User: My target is the mRNA interferase toxin YafQ: MMRKISRSSEFKKDYKRVKKGKYRATIDESLVEILDILVNDKPIPPKYFDHPLKGNWRGFRDCHLHPDLLLIYKKVGNTVLELARLGSHSELF

The starting binder is an antibody Fv: VH: EVQLVESGGGLVQPGGSLRLSCAASGFTFSDFHMNWVRQAPGKGLEWVGQIKNKSKGYTTHYAESVKGRFTISRDDSKNSLYLQMNSLKTEDTAVYYCARFSTDPFDPKSYWGQGTTVTVSS VL: DIVMTQTPLSLSVTPGQPASISCKSSQSVFELLPYMGLNWVLQKPGQSPQRLIYEILLRESGVPDRFSGSGSGTDFTLKISRVEAEDVGVYYCMQDAKGGTFGQGTKLEIK

Here is the predicted structure of the unmutated complex.
């Protein structure tokens, strides 16, 4: 069963910012590509540099959609994909 | 169990008026946007309009083909959705569906009623 | 208004074979906030419509995994990996990012 997508209020604001930035022409395609992988629990290609986060982000993961564009997400059980943040390293950390 | 039940369809002459109702049950009606969709005989589906939920201020949106002639309203206390159709044309002849198109991750399921038939004919 | 154009308009498929339906929008469906407002709806003969796919990718509960959606921007595809007799009906793409618009429909028949 594929996961449902839950978006934080911060993610929604982040997305609006990215749509005004340097990745505005590519973000929708890259986001759909990674979401398809994540909601279906497919193997994540190495190009995403997917890895767990620590500290306040314990339980979340970070993957790279573009060189300086990060998606912070969490898989909750088998049923939900939480999208927490989207942005550059400096914007999110 | 979620149910959507349309009523109020019938035969009406061009230029006439008709009011459709949709009774909702089995979910918290006020939390969801609601839609009207129609299907002319032998034709495809056509979106008619939407009314937003309470938190989005009950704003309405309409297809260009019905704008100015049709009005969507709701009464959350009665779990009811309405479509007021004025200045009816033969082109408005269709089965009219009430529909919920949720994307809420905690209740994303869609629901459609059985439809009610409107015939606009001389 | 966003126009949704489906191809093909009719499809005849041998049971067990794959099927693919294309949908093109006249403008991007990502205009309003971060949800992917592209859906696929099936109407089986004599029945009310039912949603199969929402947000480009997500299968509605109870929809078999042989149905999959893909695409971005203005180009979207519904694929059925192995067509079954119960899949007969008319398939519509529908955008709900800006108002609402259905495509013309694609009639799927068993050959």
């Amino acid at each position: 069963m594929m996961r449902k997508i839950s978006r934080s209020s911060e993610f929604k604001k982040d997305y609006k910012r990215v749509k005004k930035g340097k990745y505005r022409a590519t973000i929708d395609e890259s986001l759909v590509e990674i979401l398809d992988i994540l909601v279906n629990d497919k193997p994540i290609p190495p190009k995403y540099f997917d890895h767990p986060l620590k500290g306040n982000w314990r339980g979340f993961r970070d993957c790279h959609l573009h060189p300086d564009l990060l998606l912070i997400y969490k898989k909750v059980g088998n049923t939900v994909l939480e999208l927490a943040r989207l942005g550059s390293h400096s914007e999110l950390f | 169990e979620v149910q959507l039940v349309e009523s109020g369809g019938g035969l009406v002459q061009p230029g006439g008026s008709l009011r459709l109702s949709c009774a909702a049950s089995g979910f918290t009606f006020s939390d969801f946007h609601m839609n009207w969709v129609r299907q002319a005989p032998g034709k495809g589906l056509e979106w008619v309009g939407q009314i937003k939920n309470k938190s989005k201020g009950y704003t309405t949106h309409y297809a260009e083909s019905v704008k100015g002639r049709f009005t969507i309203s709701r009464d959350d206390s009665k779990n009811s959705l309405y479509l007021q159709m004025n200045s009816l044309k033969t082109e408005d002849t269709a089965v009219y569906y009430c529909a919920r198109f949720s994307t809420d991750p905690f209740d994303p399921k869609s629901y459609w009623g059985q439809g009610t038939t409107v015939t606009v004919s001389s | 208004d966003i126009v949704m154009t489906q191809t093909p308009l009719s499809l005849s498929v041998t049971p067990g074979q794959p099927a693919s339906i294309s949908c093109k929008s006249s403008q991007s469906v990502f205009e309003l906030l971060p949800y992917m407002g592209l859906n696929w709806v099936l109407q089986k003969p004599g029945q009310s419509p039912q949603r199969l796919i929402y947000e480009i990718l997500l299968r509605e509960s109870g929809v078999p995994d042989r149905f999959s959606g893909s695409g971005s921007g203005t180009d979207f595809t519904l694929k059925i990996s192995r067509v079954e007799a119960e899949d007969v009906g008319v398939y519509y793409c529908m955008q709900d990012a800006k108002g609402g618009t259905f495509g013309q429909g694609t009639k799927l028949e068993i050959k």

How does it sit on the target?

Model: Every structure and outcome here is a computed prediction, untested by experiment. H: and L: mark the binder's heavy and light chains, each numbered sequentially, and target residues have no prefix.

The light chain supplies most of the interface. In CDR-L1, L:F30 rests on the helical residues D28 and V32, L:L33 on K16, and L:M36 on L35. L:P34 hydrogen-bonds through the backbone to R7 and nestles against F11, K12 and Y15. In CDR-L2, L:E55 forms a salt bridge with R7, L:L57 covers V32, L35 and D36, L:L58 sits among M2, I5 and V39, and L:R59 lies against M2. Framework residue L:S72 meets E29. From CDR-H3, H:P105 touches the strand at I5 and S6, and H:P108 touches K4.

User: What happens to affinity when L:Y35Q/L:L58W is introduced?

Model: Predicted affinity falls sharply, so the starting design remains the parent sequence. L:Y35 only grazes R7, while L:L58 occupies a hydrophobic patch. The variant has no reliable pose. Tryptophan may be too bulky for that patch, but either substitution could be responsible.

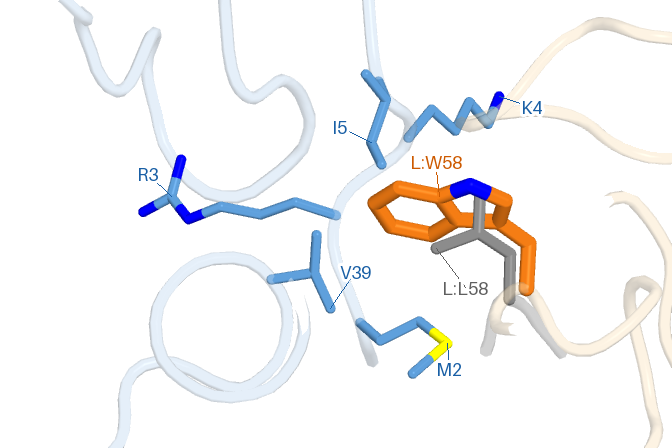
L:L58W overlaid on the parent pose, with the old side chain gray, the new one orange, and target residues including M2, I5 and V39 blue. The close-ups each come from a single predicted structure, whose polar contacts are dashed; the text follows the consensus of the predictions, so the two can differ.

User: How would binding shift if the binder took on L:L57E?

Model: It would likely weaken greatly, and the parent sequence stays. Leucine lies across V32, L35 and D36. The variant cannot be placed with confidence, but glutamate would presumably bring a negative charge onto nonpolar side chains and beside an aspartate.

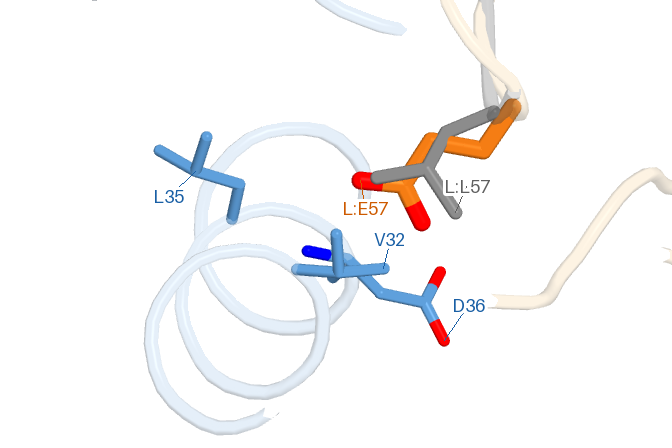
L:L57E overlaid on the parent pose, with target V32, L35 and D36.

User: Might H:P105V/L:F30N/L:L58Q be expected to bind better or more poorly?

Model: Poorer binding is expected, so none of these is kept. The new contacts are uncertain. Polar amides replace hydrophobic side chains facing V32 and the M2, I5 and V39 patch, which plausibly hurts, though their effects cannot be separated from each other or from losing the proline beside I5 and S6.

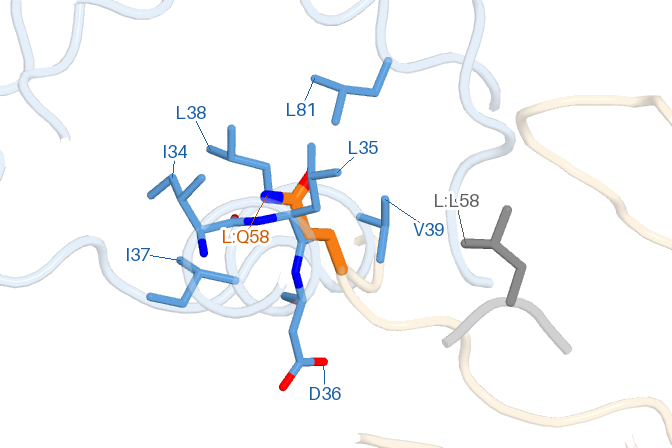
L:L58Q overlaid on the parent pose, with target residues including L35, L38 and V39.

User: How would you describe the impact of L:S28T on binding?

Model: Strongly negative, most likely, and serine stays. L:S28 only brushes D28, yet the threonine variant has no dependable pose. That faint contact does not explain so large a drop.

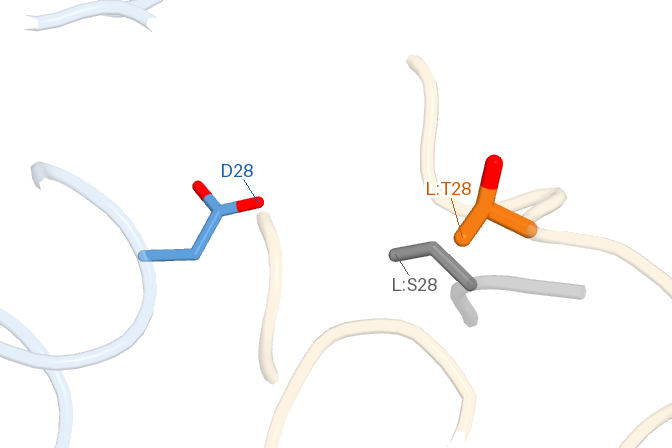
L:S28T with target D28.

User: What happens to affinity with L:Y35W?

Model: Computed affinity falls steeply, leaving the parent sequence unchanged. Tyrosine hardly reaches R7, and where tryptophan would sit is unresolved. Since the variant with glutamine here also fares badly, tyrosine may support the loop's shape, but the contacts do not establish that.

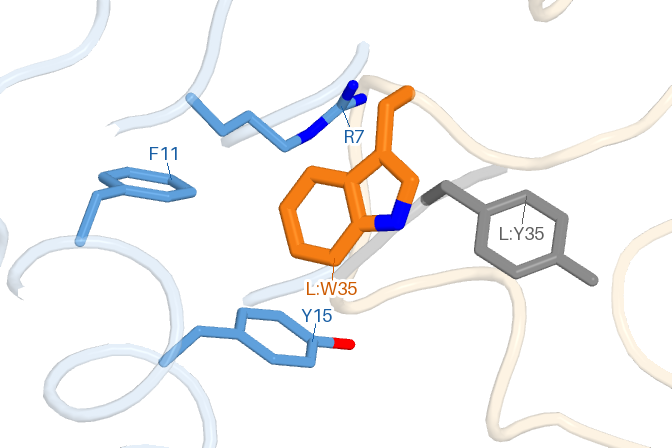
L:Y35W overlaid on the parent pose, with target R7, F11 and Y15.

User: How would binding shift with L:F30M?

Model: It is predicted to strengthen greatly, and this variant becomes the parent sequence. Methionine keeps phenylalanine's contacts with D28 and V32 and adds a backbone hydrogen bond to Y15, while L:P34 loses its contact with Y15. A flexible hydrophobic side chain may let this version of the loop settle more comfortably while still covering V32.

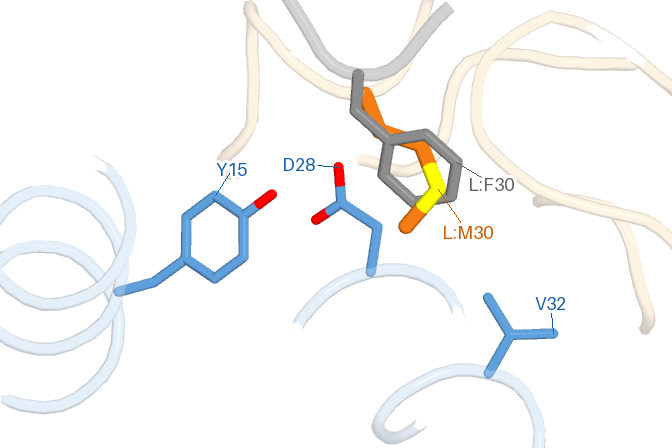
L:F30M with target Y15, D28 and V32.

User: Might the L:P34G variant be expected to bind better or more poorly?

Model: Poorer binding is expected, so the parent sequence stands. Glycine preserves the backbone hydrogen bond to R7 but gives up proline's contact with K12. With these neighbours in the loop, removing the ring seems to cost packing without compensation.

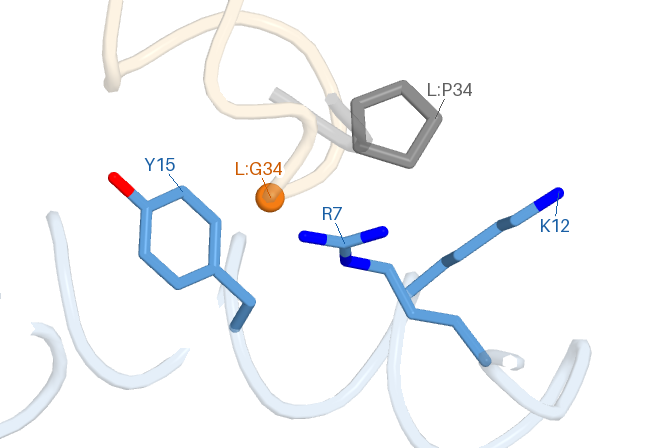
L:P34G with target R7, K12 and Y15.

User: How would you describe the impact of L:L32G/L:P34G?

Model: Strongly positive, according to the prediction, and both substitutions join L:F30M in the parent sequence. L:L32 has no consistent target contact, whereas L:G32 lightly brushes Y15 and K16. L:G34 retains the backbone bond to R7, and L:L33 now rests against K12.

Because L:P34G alone is unfavorable, L:L32G makes the difference in this setting, although its effect on its own is unknown. Glycine allows backbone angles that other residues resist, so the pair may let the loop bend to fit the helix.

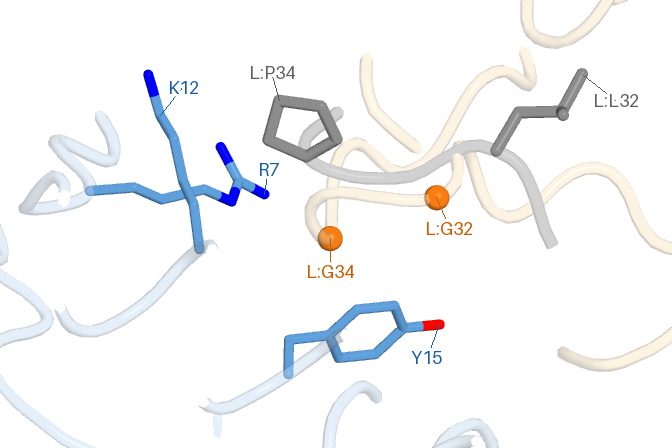
L:L32G/L:P34G with target R7, K12 and Y15.

User: What happens to affinity when L:M30F/L:E31D/L:L33D is introduced?

Model: Predicted affinity rises, and this becomes the parent sequence. L:D33 keeps leucine's contact with K12 and adds a salt bridge to K16, a natural match for this basic surface. L:M30 touches just D28 in the previous parent, while the restored phenylalanine reaches Y15, D28 and V32. L:D31 grazes Y15, as the glutamate does.

Elsewhere, L:S72 gains a hydrogen bond to E29, and both it and L:L57 lose contact with V32. The charge pairing and broader aromatic packing could each help, but no single substitution can be credited.

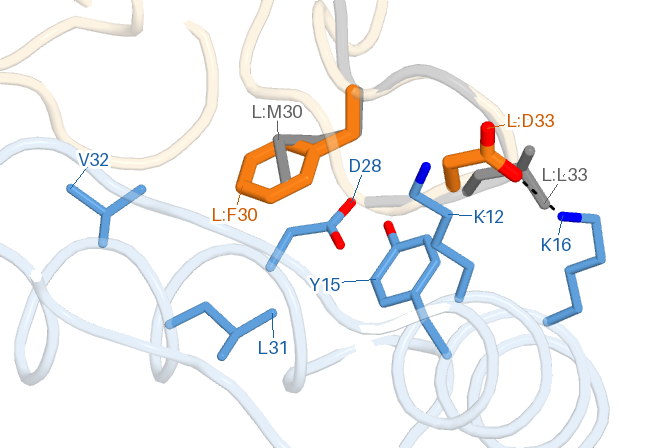
L:M30F/L:L33D with target residues including K12, Y15, K16, D28 and V32.

User: How would binding shift if the binder took on L:Y54E?

Model: It is expected to shift very little, so tyrosine stays. This framework position goes from skimming K4 to forming a salt bridge with it, while H:P105 loses contact with I5. The changes may offset each other, or the bridge may be worth little in competition with water.

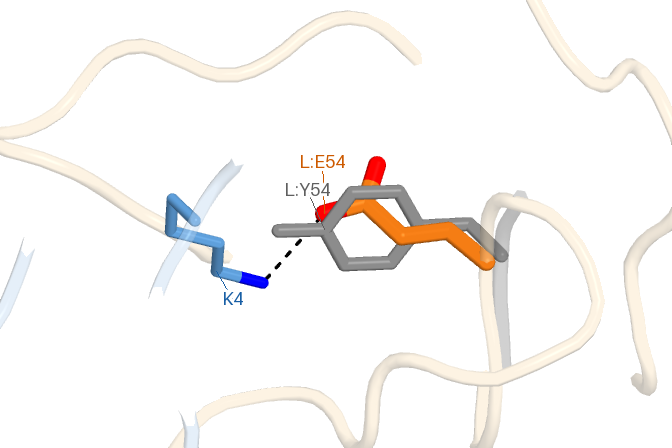
L:Y54E with target K4.

User: Might L:G32D be expected to bind better or more poorly?

Model: Neither; predicted binding is similar, and glycine is retained. In the current parent sequence, L:G32 makes a backbone hydrogen bond to K16. Aspartate trades that for glancing contacts with K12, Y15 and K16, and L:M36 loses touch with V32. Attraction to the nearby lysines may make up for those losses.

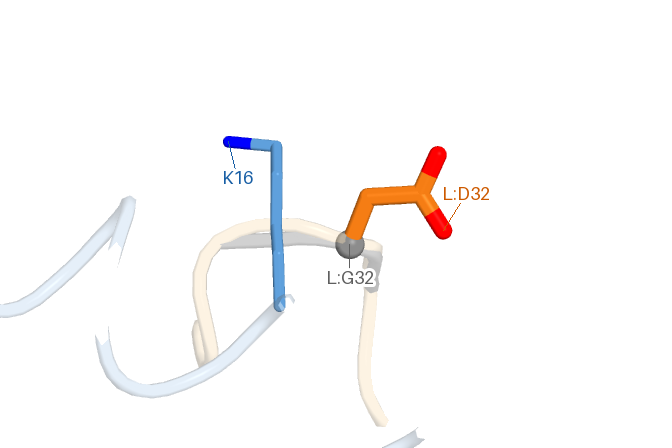
L:G32D with target K16.

User: How would you describe the impact of L:G34S/L:Y54P/L:R59Y?

Model: Very negative, most likely, so the parent sequence stays. The original residues bond to R7, skim K4 and lie against M2, respectively, and the variant has no trustworthy pose. Serine could restrict the loop, proline could distort the framework, or tyrosine could fit poorly by M2. This variant cannot distinguish among them.

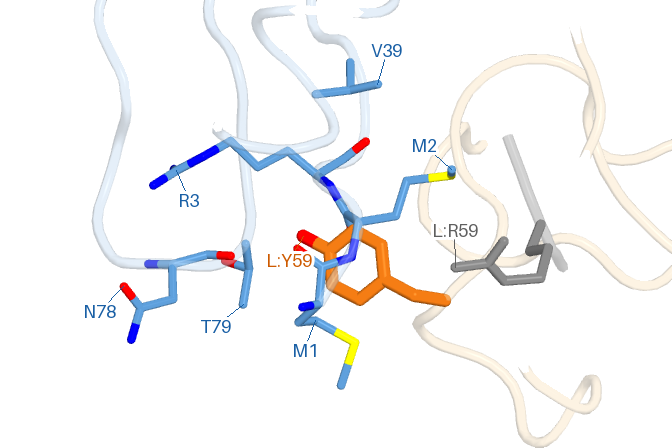
L:R59Y overlaid on the parent pose, with target residues including M2, R3 and V39.

User: What happens to affinity with L:F30I/L:D33F/L:L58W?

Model: Modelled affinity falls a long way, and nothing is carried forward. The new contacts cannot be assigned, but the variant removes the ring against Y15 and V32, eliminates the charge paired with K16, and enlarges the side chain among M2, I5 and V39. Both variants containing L:L58W fare badly, which casts suspicion on tryptophan without isolating it.

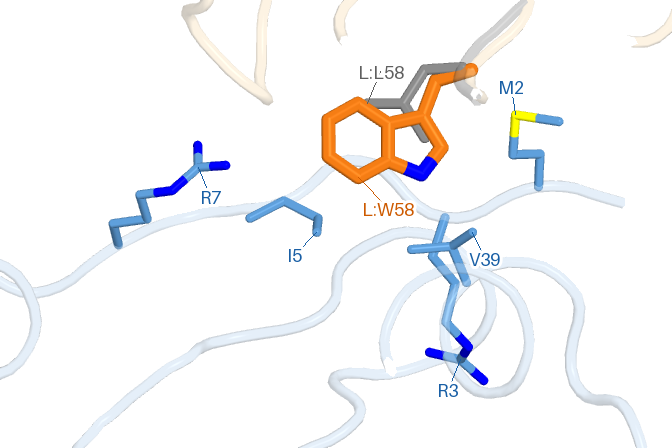
L:L58W with target M2, R3, I5, R7 and V39.

User: How would binding shift with L:D33E?

Model: No real shift is predicted, and aspartate stays. Glutamate likewise lies against K12 and forms a salt bridge with K16. The flexible lysines can apparently accommodate an acid of either length.

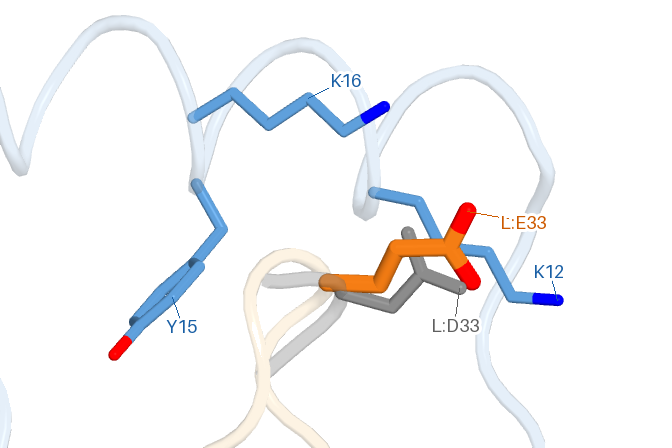
L:D33E with target K12, Y15 and K16.

User: Might the L:F30E variant be expected to bind better or more poorly?

Model: Poorer binding is expected, so phenylalanine remains. Glutamate still touches Y15 and adds a hydrogen bond to it, but lets go of D28 and V32. L:S72 also slips from hydrogen-bonding E29 to merely touching it. A site bordered by a valine and an aspartate probably suits nonpolar phenylalanine or methionine better than another acid.

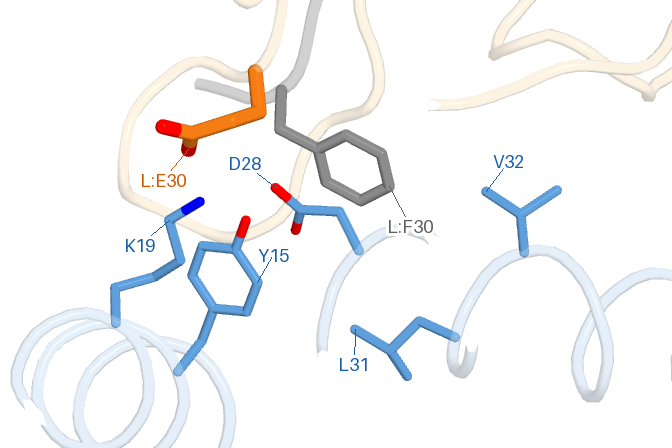
L:F30E with target residues including Y15, D28 and V32.

User: How would you describe the impact of L:G32E?

Model: Negligible, most likely, and the parent sequence is unchanged. Glutamate leans against K16 in place of glycine's backbone hydrogen bond. With aspartate also tolerated, glycine seems dispensable here in the current loop, at least when the replacement is an acid near the lysines.

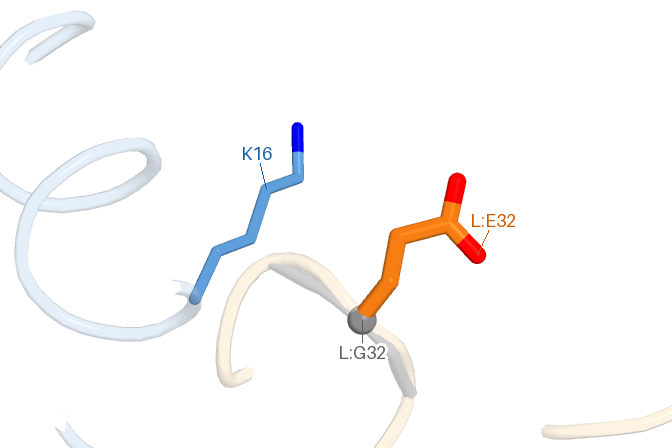
L:G32E with target K16.

User: What happens to affinity when H:P105V is introduced?

Model: Predicted affinity holds steady, so proline stays. Valine keeps the contact with S6 and exchanges I5 for V80, suggesting that either small nonpolar residue serves. This also hints that the light-chain substitutions cause the loss in H:P105V/L:F30N/L:L58Q, although that variant has a different parent sequence.

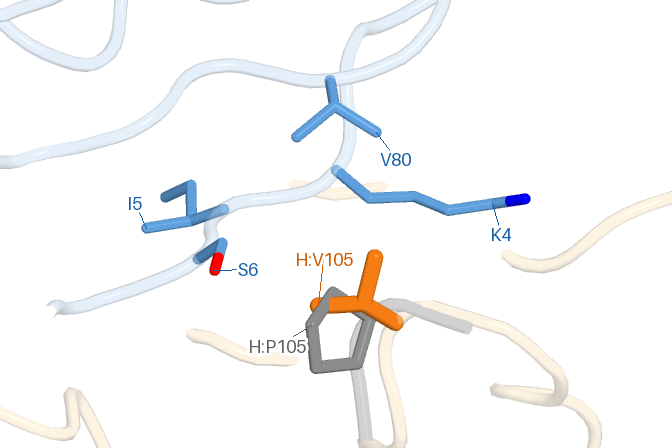
H:P105V with target K4, I5, S6 and V80.

User: Which design comes out best overall?

Model: The best is the parent sequence established by L:M30F/L:E31D/L:L33D: VH: EVQLVESGGGLVQPGGSLRLSCAASGFTFSDFHMNWVRQAPGKGLEWVGQIKNKSKGYTTHYAESVKGRFTISRDDSKNSLYLQMNSLKTEDTAVYYCARFSTDPFDPKSYWGQGTTVTVSS VL: DIVMTQTPLSLSVTPGQPASISCKSSQSVFDGDGYMGLNWVLQKPGQSPQRLIYEILLRESGVPDRFSGSGSGTDFTLKISRVEAEDVGVYYCMQDAKGGTFGQGTKLEIK

It differs from the start by L:E31D/L:L32G/L:L33D/L:P34G, since L:F30 is restored. It is predicted to bind far better than the starting design, and its interface is modelled with confidence.

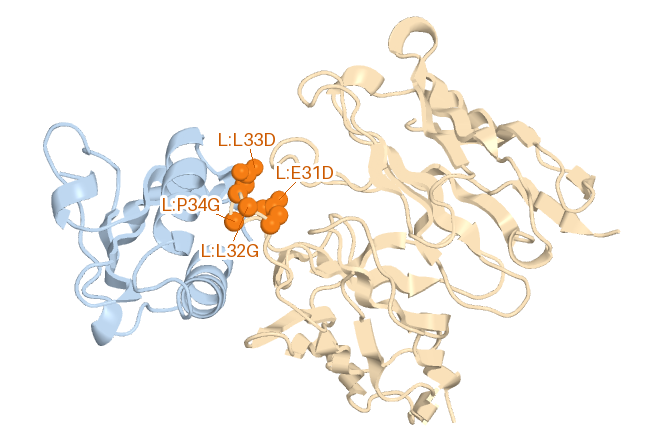
The whole final complex, with the target pale blue, the binder pale orange, and side chains that differ from the start as orange spheres.

User: What does this target want from a binder?

Model: The predictions favor hydrophobic coverage alongside acids facing the target's basic residues. L:F30 spans Y15, D28 and V32, and methionine does better there in the starting loop, so the preferred nonpolar shape may depend on its neighbours. L:M36 and L:L57 cover the helix around L35, and L:L58 fills the patch of M2, I5 and V39. H:P105, or valine in its place, joins H:P108 along the strand.

For the basic surface, they favor aspartate or glutamate at L:33 to pair with K16, with L:E55 and the backbone of L:G34 holding R7. Glycine at L:34 is favored only when the leucine at L:32 is also replaced, and in the final loop L:32 accepts glycine or either acid.

They argue against glutamate at L:30 or L:57, and against L:S28T and L:Y35W, even though those last positions scarcely meet the target. Bulky or polar replacements for L:L58 also look risky, though that evidence comes only from combined substitutions. An added salt bridge or hydrogen bond is not by itself enough to improve predicted binding when existing packing is lost.